# Side-chain swaps in a nanobody against a flatworm SCP domain

A tryptophan in a loop near the N-terminus marks the binding site on this SCP domain-containing protein from Platyhelminthes. The starting nanobody met it with CDR3, while CDR2 lay against the target's strands. All structures and binding changes described here were computed, and none was measured in the laboratory.

Target: MPDLIWDINLAAKAQAWANRCPNGHDPDEARLTPPYKWVGQNWAVDADVAKAVRGWFDEYKNYDYQSNYCRAGMCGHYTQMVWATTTHLGCGVAACKYRGFDVANLVCNYGPGGNYEGKRPY

Starting nanobody: QVQLQESGGGLVQAGGSLRLSCAGSGRLSDSLAVAWFRQAPGKEREFVSSIFLDNGVKVYRDSVKGRFTIARDNAANAVYLQMNSLKPEDTAVYYCAALGRRSLQPYWGQGTQVTVSS

Predicted complex (target, then binder):
Amino acid sequence: MPDLIWDINLAAKAQAWANRCPNGHDPDEARLTPPYKWVGQNWAVDADVAKAVRGWFDEYKNYDYQSNYCRAGMCGHYTQMVWATTTHLGCGVAACKYRGFDVANLVCNYGPGGNYEGKRPY
Amino acid sequence: QVQLQESGGGLVQAGGSLRLSCAGSGRLSDSLAVAWFRQAPGKEREFVSSIFLDNGVKVYRDSVKGRFTIARDNAANAVYLQMNSLKPEDTAVYYCAALGRRSLQPYWGQGTQVTVSS
């Protein structure tokens, strides 16, 4: 899988969302970033950011390529990470409180975005 | 690939201080984050602290908050963990890791032993 190229405009929008200490994704329209027609997003909260990113990738264990089906939980973080037509990445992070604990709120935006319904990531 | 080397570990009495250093073979600023982890014998590796290199955001494990401080020194291409008011339960091998921005995969150091005697 080719490495993604860091995009400061994707990162700026990701950072703006992270700063709100959100409990989920921003609306699709809010993260649109020229020149991309679609921007994908992975989002997580954890004190341990490496664990958060590993959790995104480890969804591959539940993804069945042949049927393009997610057998358990979620697979969308993994499929966006490996989406063949995605070329750029930008992430933001904020220190937030979650149930009284200090955590990182990590948002990564992907351009061009993936996870089109019915399409395989590769 | 960035290689990381921890230093500054050792034996210290409870209440004492140590400063750990994480130095990289490549520029640490090419990473999204640098973090410290620790692993005591028979236990799982646990997160201690992280610093995000674009904006300086720091996160601490609750049990070390107020006692440990993470900081970067761009001139030295290093990240430090200042550990004050050390307790015997802080005894562990301390590892640093860098989260690469291109693949978001961590690179790990080999670790440095911290032993806090009562």
């Amino acid at each position: 899988m080719p490495d993604l190229i860091w995009d400061i405009n994707l990162a700026a929008k990701a950072q703006a969302w992270a700063n709100r200490c959100p409990n989920g994704h921003d609306p699709d329209e809010a993260r649109l970033t020229p020149p991309y027609k679609w921007v994908g997003q992975n989002w997580a909260v954890d004190a341990d950011v490496a664990k958060a990113v590993r959790g995104w990738f480890d969804e591959y264990k539940n993804y069945d390529y042949q049927s393009n089906y997610c057998r358990a939980g979620m697979c969308g973080h993994y499929t966006q990470m490996v989406w063949a037509t995605t070329t750029h990445l930008g992430c933001g992070v904020a220190a937030c409180k979650y149930r009284g604990f200090d955590v990182a709120n990590l948002v990564c935006n992907y351009g061009p975005g993936g996870n089109y319904e019915g399409k395989r990531p590769y | 690939q960035v290689q990381l080397q921890e230093s500054g570990g050792g034996l210290v009495q409870a209440g004492g201080s140590l400063r750990l250093s994480c130095a990289g073979s490549g520029r640490l600023s090419d990473s999204l984050a640098v973090a410290w982890f620790r692993q005591a014998p028979g236990k799982e590796r646990e997160f201690v602290s992280s610093i995000f290199l674009d904006n300086g955001v720091k996160v601490y494990r609750d049990s070390v908050k107020g006692r440990f401080t993470i900081a970067r020194d761009n001139a030295a291409n290093a990240v430090y963990l200042q550990m004050n008011s050390l307790k015997p339960e802080d005894t562990a091998v301390y590892y640093c890791a860098a989260l690469g921005r291109r693949s978001l995969q961590p690179y790990w150091g080999q670790g440095t032993q911290v032993t806090v005697s009562s």

Numbering is sequential along each chain, without an antibody scheme. Each variant was built on the running best and compared with it.

## Q105D

Binder Q105, in CDR3, had no lasting contact with the target. Aspartate was predicted to be deleterious and was not kept. The variant could not be placed with confidence, and the contacts offered no explanation.

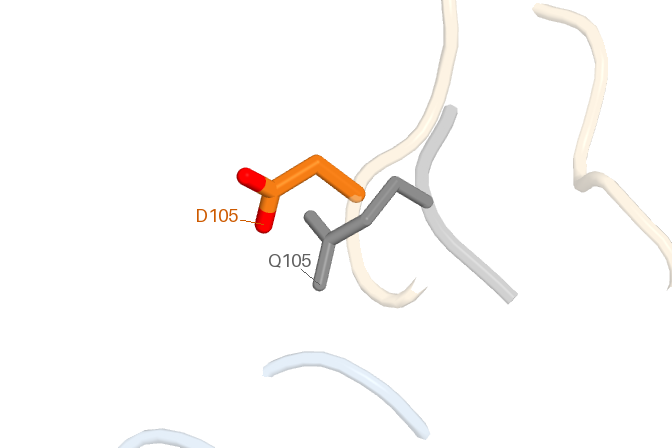
Q105D, with no target residue near enough to draw; close-ups show the old side chain in gray, the new in orange and target residues in blue. In every panel, a dashed line is a polar contact in that particular model; the text counts only contacts that most of the models share.

## P106G

The neighbouring binder P106 also lacked a persistent contact. With glycine, predicted affinity fell sharply, and the starting design stayed. No reliable binding mode emerged, perhaps because glycine loosened the loop and offered no side chain for packing.

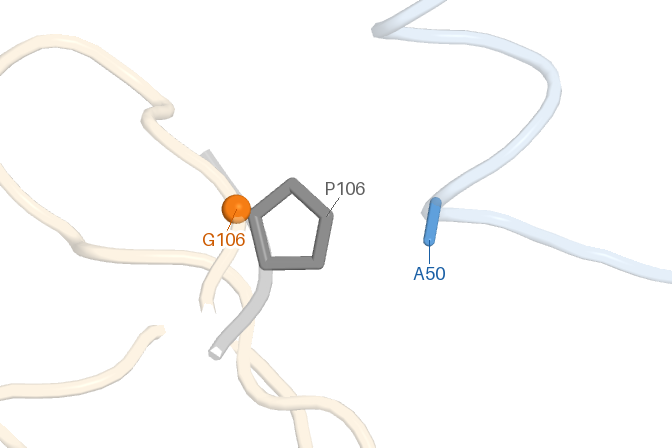
P106G beside target A50.

## P106V

The same proline, still without a regular partner, was swapped for valine. This was predicted to be beneficial and became the running best. V106 rested against target A50, while binder S103 gained a hydrogen bond to target D3 and binder L104 reached target W56. A branched nonpolar side chain probably added packing while still restraining the backbone, as glycine could not.

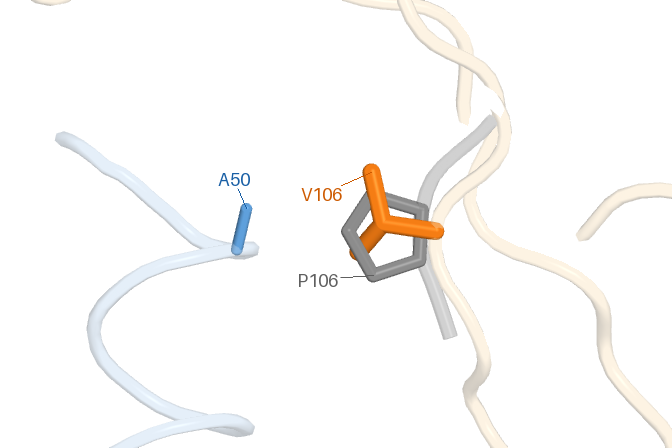
P106V beside target A50.

## L104Q

Binder L104, in CDR3, lay against target V53, W56 and L89. Glutamine was predicted to be strongly deleterious and was discarded. The complex became uncertain, plausibly because an amide among these hydrophobic residues would lose water without finding hydrogen-bond partners.

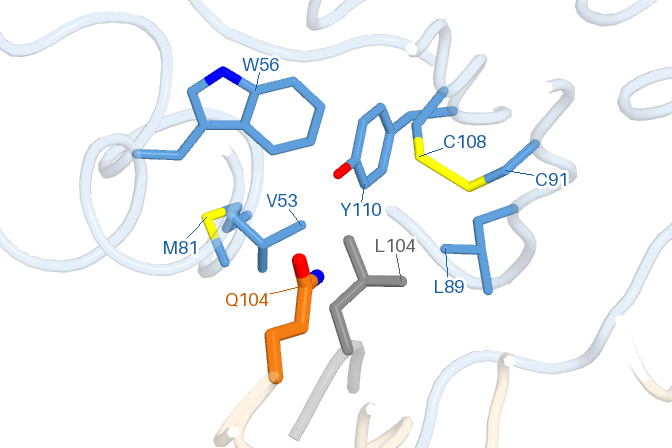
L104Q with target V53, W56, L89 and their neighbours.

## F52L

In CDR2, binder F52 covered target V49, V93 and A104. Predicted affinity dropped steeply with leucine, so phenylalanine stayed. The variant had no dependable pose, suggesting that this patch needed the ring's breadth as well as its hydrophobicity.

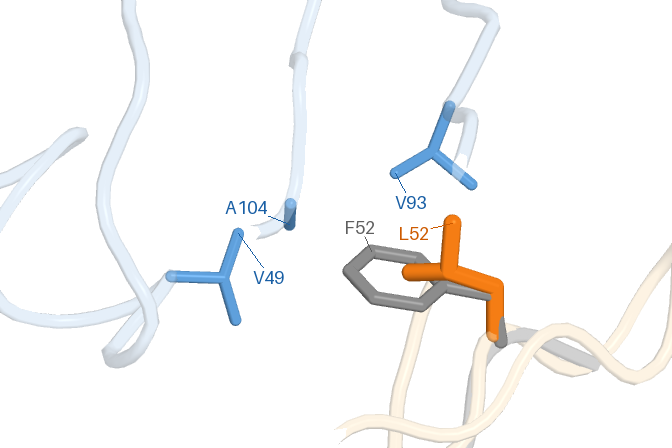
F52L laid onto the earlier design's pose, with target V49, V93 and A104.

## L104F

Phenylalanine next replaced binder L104 against target V53, W56 and L89. Predicted affinity rose, and the swap was carried forward. The ring kept those partners and added target M81, C91 and C108, apparently filling a hydrophobic pocket more completely. The gain came despite binder R102 and S103 losing their contacts with target D3, and R102 its backbone hydrogen bond to target L4.

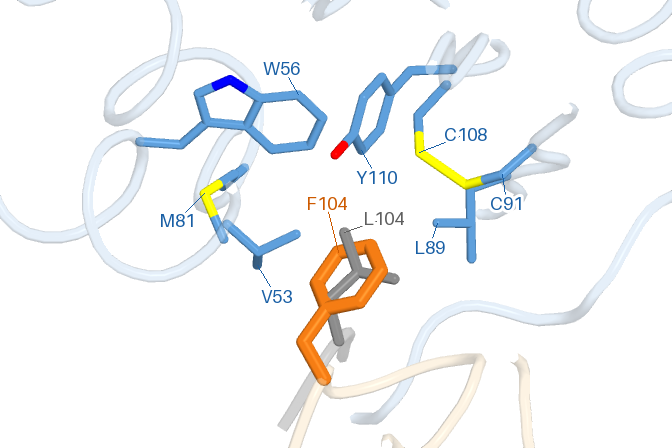
L104F with target V53, W56, M81, L89, C91, C108 and Y110.

## R102V

Binder R102, in CDR3, now only grazed target D3, L4, I5, W6 and L89. Valine was predicted to be beneficial and joined the running best. It settled against target W6, where a compact nonpolar group probably suited the indole and nearby leucines better than a long, charged one.

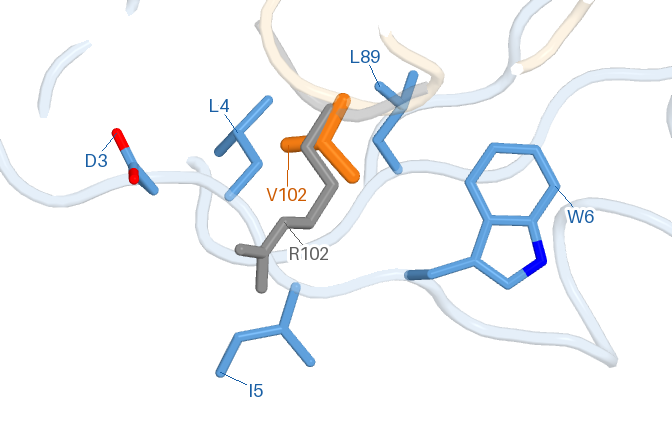
R102V with target D3, L4, I5, W6 and L89.

## D54N + V102N

Binder D54, in CDR2, brushed target W6, against which binder V102 was packed. Predicted affinity fell when both became asparagine, and neither swap was kept. N54 skimmed target Q15, C91 and V93, and N102 only loosely met target L4, W6 and L89, although binder F104 gained packing with L89. Lost nonpolar contact at 102 was a plausible cause, but the swaps were not tested separately.

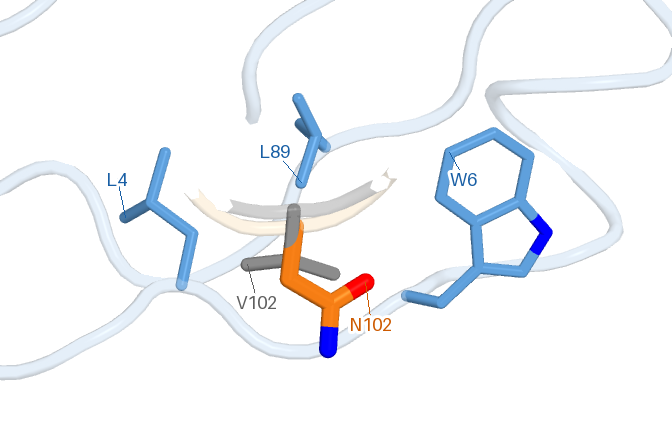
V102N with target L4, W6 and L89.

## R101W + F104M

Binder R101, in CDR3, leaned on target W6, and binder F104 sat among target V53, W56, M81 and C91. The pair was predicted to be highly deleterious and was dropped. No trustworthy pose remained. Flexible methionine may have filled the pocket less well, or tryptophan may have crowded the loop; either could have been responsible.

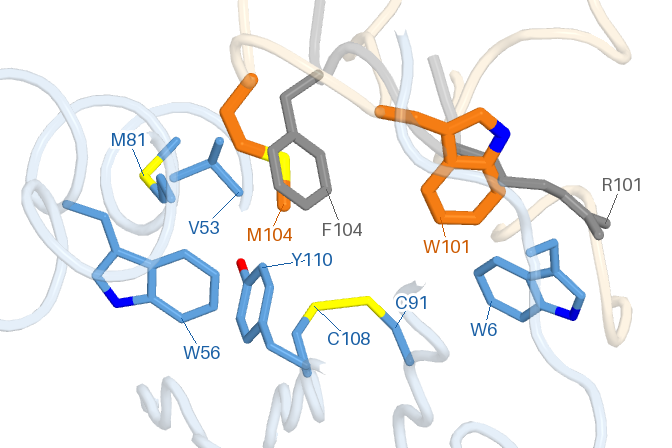
R101W + F104M with target W6, V53, W56, M81, C91, C108 and Y110.

## V59I + G100D

Binder V59, in CDR2, touched target A47, V103 and A104, whereas binder G100, in CDR3, had no consistent partner. Together the swaps raised predicted affinity, and both entered the running best. I59 kept valine's contacts and extended to target A95, while D100 stayed out of regular contact. The extra methyl group may have improved packing, but aspartate could also have acted through loop shape, so neither could be credited alone.

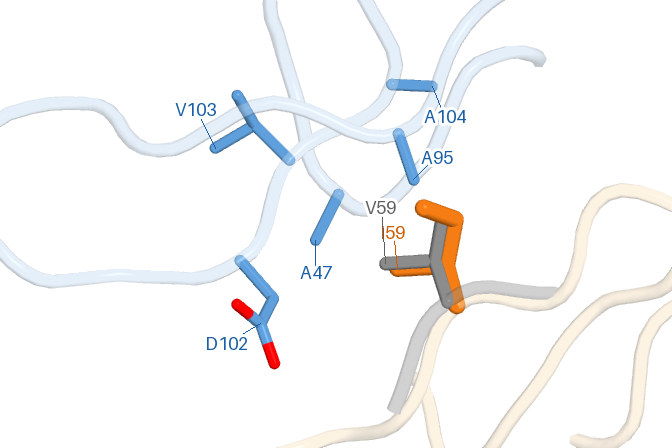
V59I with target A47, A95, D102, V103 and A104.

## V102F

In the running best, binder V102 nestled against target L4, W6 and L89. Phenylalanine was predicted to be deleterious, and valine was retained. The ring met target L4, I5 and W6 but no longer L89. Binder V57 gained target V93, while binder F104 lost target C91, hinting that the added bulk shifted CDR3 in the adjoining pocket.

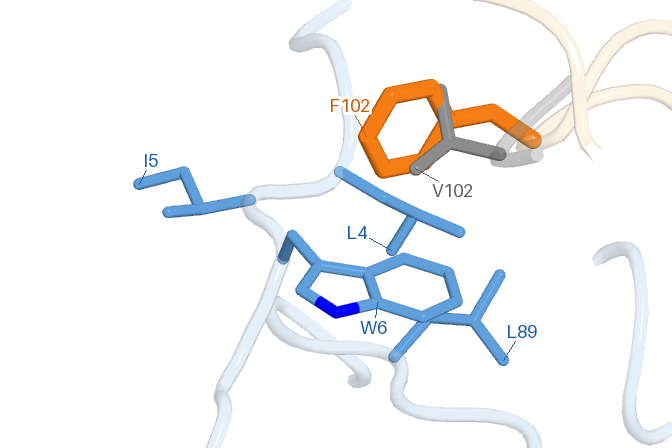
V102F with target L4, I5, W6 and L89.

## L32T + F104I

Binder L32, in CDR1, lightly touched target W6, C91 and L106, and binder F104 contacted target V53, W56, M81 and C91. Predicted affinity fell heavily with this pair, which was set aside. Its placement was unreliable. Isoleucine may have underfilled the pocket, though a cost from the smaller, polar threonine could not be excluded.

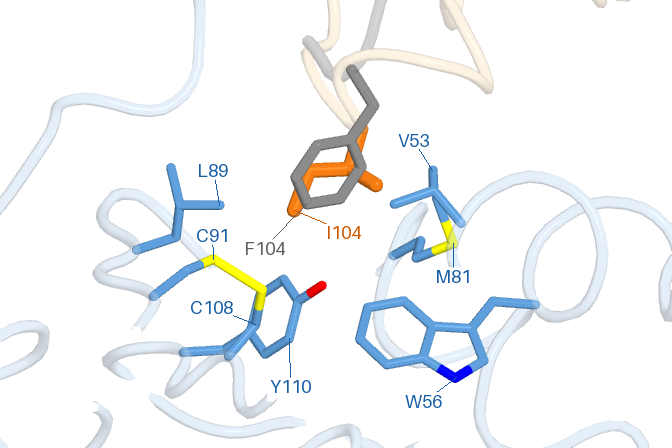
F104I with target V53, W56, M81, C91 and their neighbours.

## F52V + V102Y

These swaps replaced binder F52, on target V49, V93 and A104, and binder V102, on target L4, W6 and L89. The combination was predicted to be severely deleterious and was not adopted. No convincing complex formed in the model. Shrinking 52 and enlarging 102 had each lowered predicted affinity before, so both may have contributed.

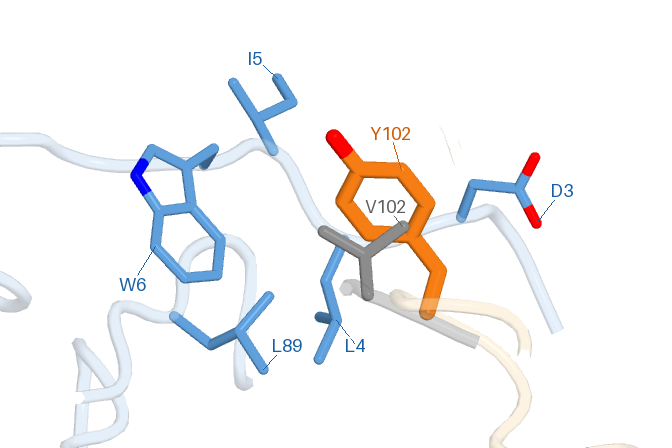
V102Y with target D3, L4, I5, W6 and L89.

## S50N

Binder S50, in CDR2, made glancing contact with target A47. Asparagine lowered predicted affinity and was not carried forward. It only skirted target A47 and V49, a nonpolar surface that probably offered little to a larger polar group.

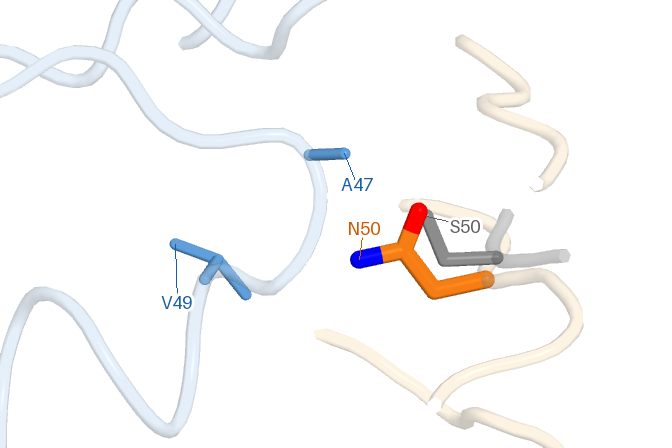
S50N with target A47 and V49.

## D54W

Binder D54 lay just within reach of target W6. Tryptophan was predicted to be deleterious, leaving the running best unchanged. Despite its size, it merely brushed target Q15 and C91. Asparagine had made a similar move away from W6, but such faint contacts did not explain the loss.

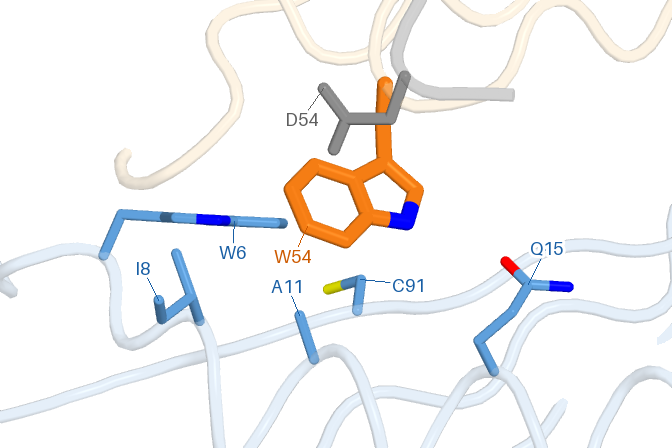
D54W with target W6, I8, A11, Q15 and C91.

## S50G

Binder S50, at the fringe of target A47, was swapped for glycine. Predicted affinity fell, and serine stayed. G50 held no stable target contact. Since both a larger and a smaller residue fared worse, serine may have fitted a confined space or supported the local fold.

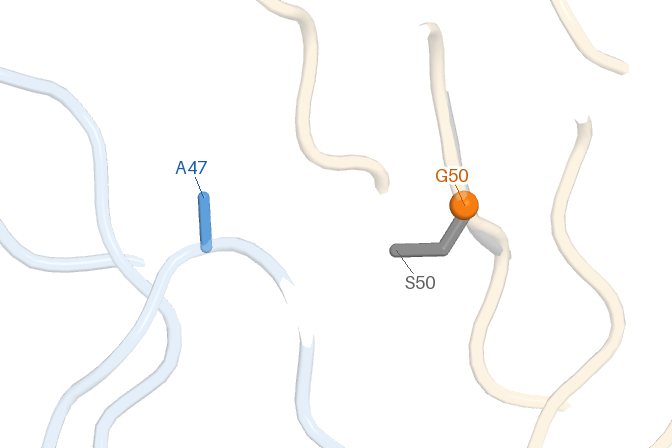
S50G beside target A47.

## V59I + G100D + R102V + L104F + P106V

The best design overall carried these five swaps. Its predicted affinity was far above that of the start, and its interface was modelled with confidence.

Final nanobody: QVQLQESGGGLVQAGGSLRLSCAGSGRLSDSLAVAWFRQAPGKEREFVSSIFLDNGVKIYRDSVKGRFTIARDNAANAVYLQMNSLKPEDTAVYYCAALDRVSFQVYWGQGTQVTVSS

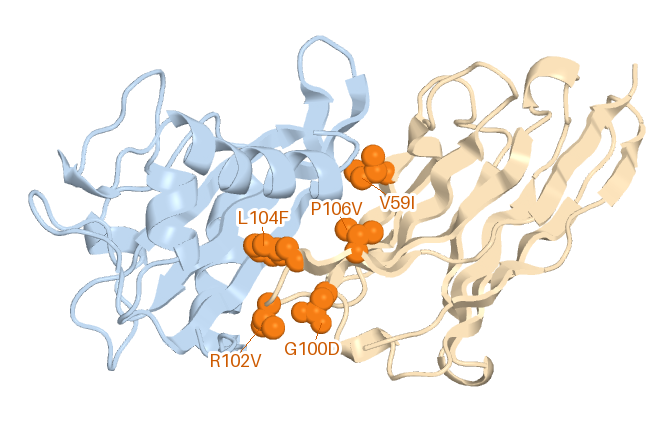
The final complex, with the target in pale blue, the binder in pale orange and the side chains that differ from the start as orange spheres.

The predictions favored hydrophobic side chains matched in size to each patch. Phenylalanine was preferred at binder 104, among target V53, W56, M81 and C91, and at binder 52, over target V49, V93 and A104. Compact valine suited binder 102, sharing target W6 with binder R101. Valine was also favored at binder 106, although its contact with target A50 did not persist in the final model. I59 on the target's strands was supported only together with D100.

Other contacts persisted but were never varied. Binder F37 and F47 packed around target D48, and binder V57 lay on target A94 and A95. Binder N55 hydrogen-bonded to target Q15 and the V93 backbone, and binder K65 formed a salt bridge with target D102.

The predictions argued against a polar or smaller residue at binder 104, a smaller one at 52, an aromatic ring at 102, aspartate at 105 and glycine at 106. They also favored leaving binder S50 and D54 in place, slight as their target contacts were.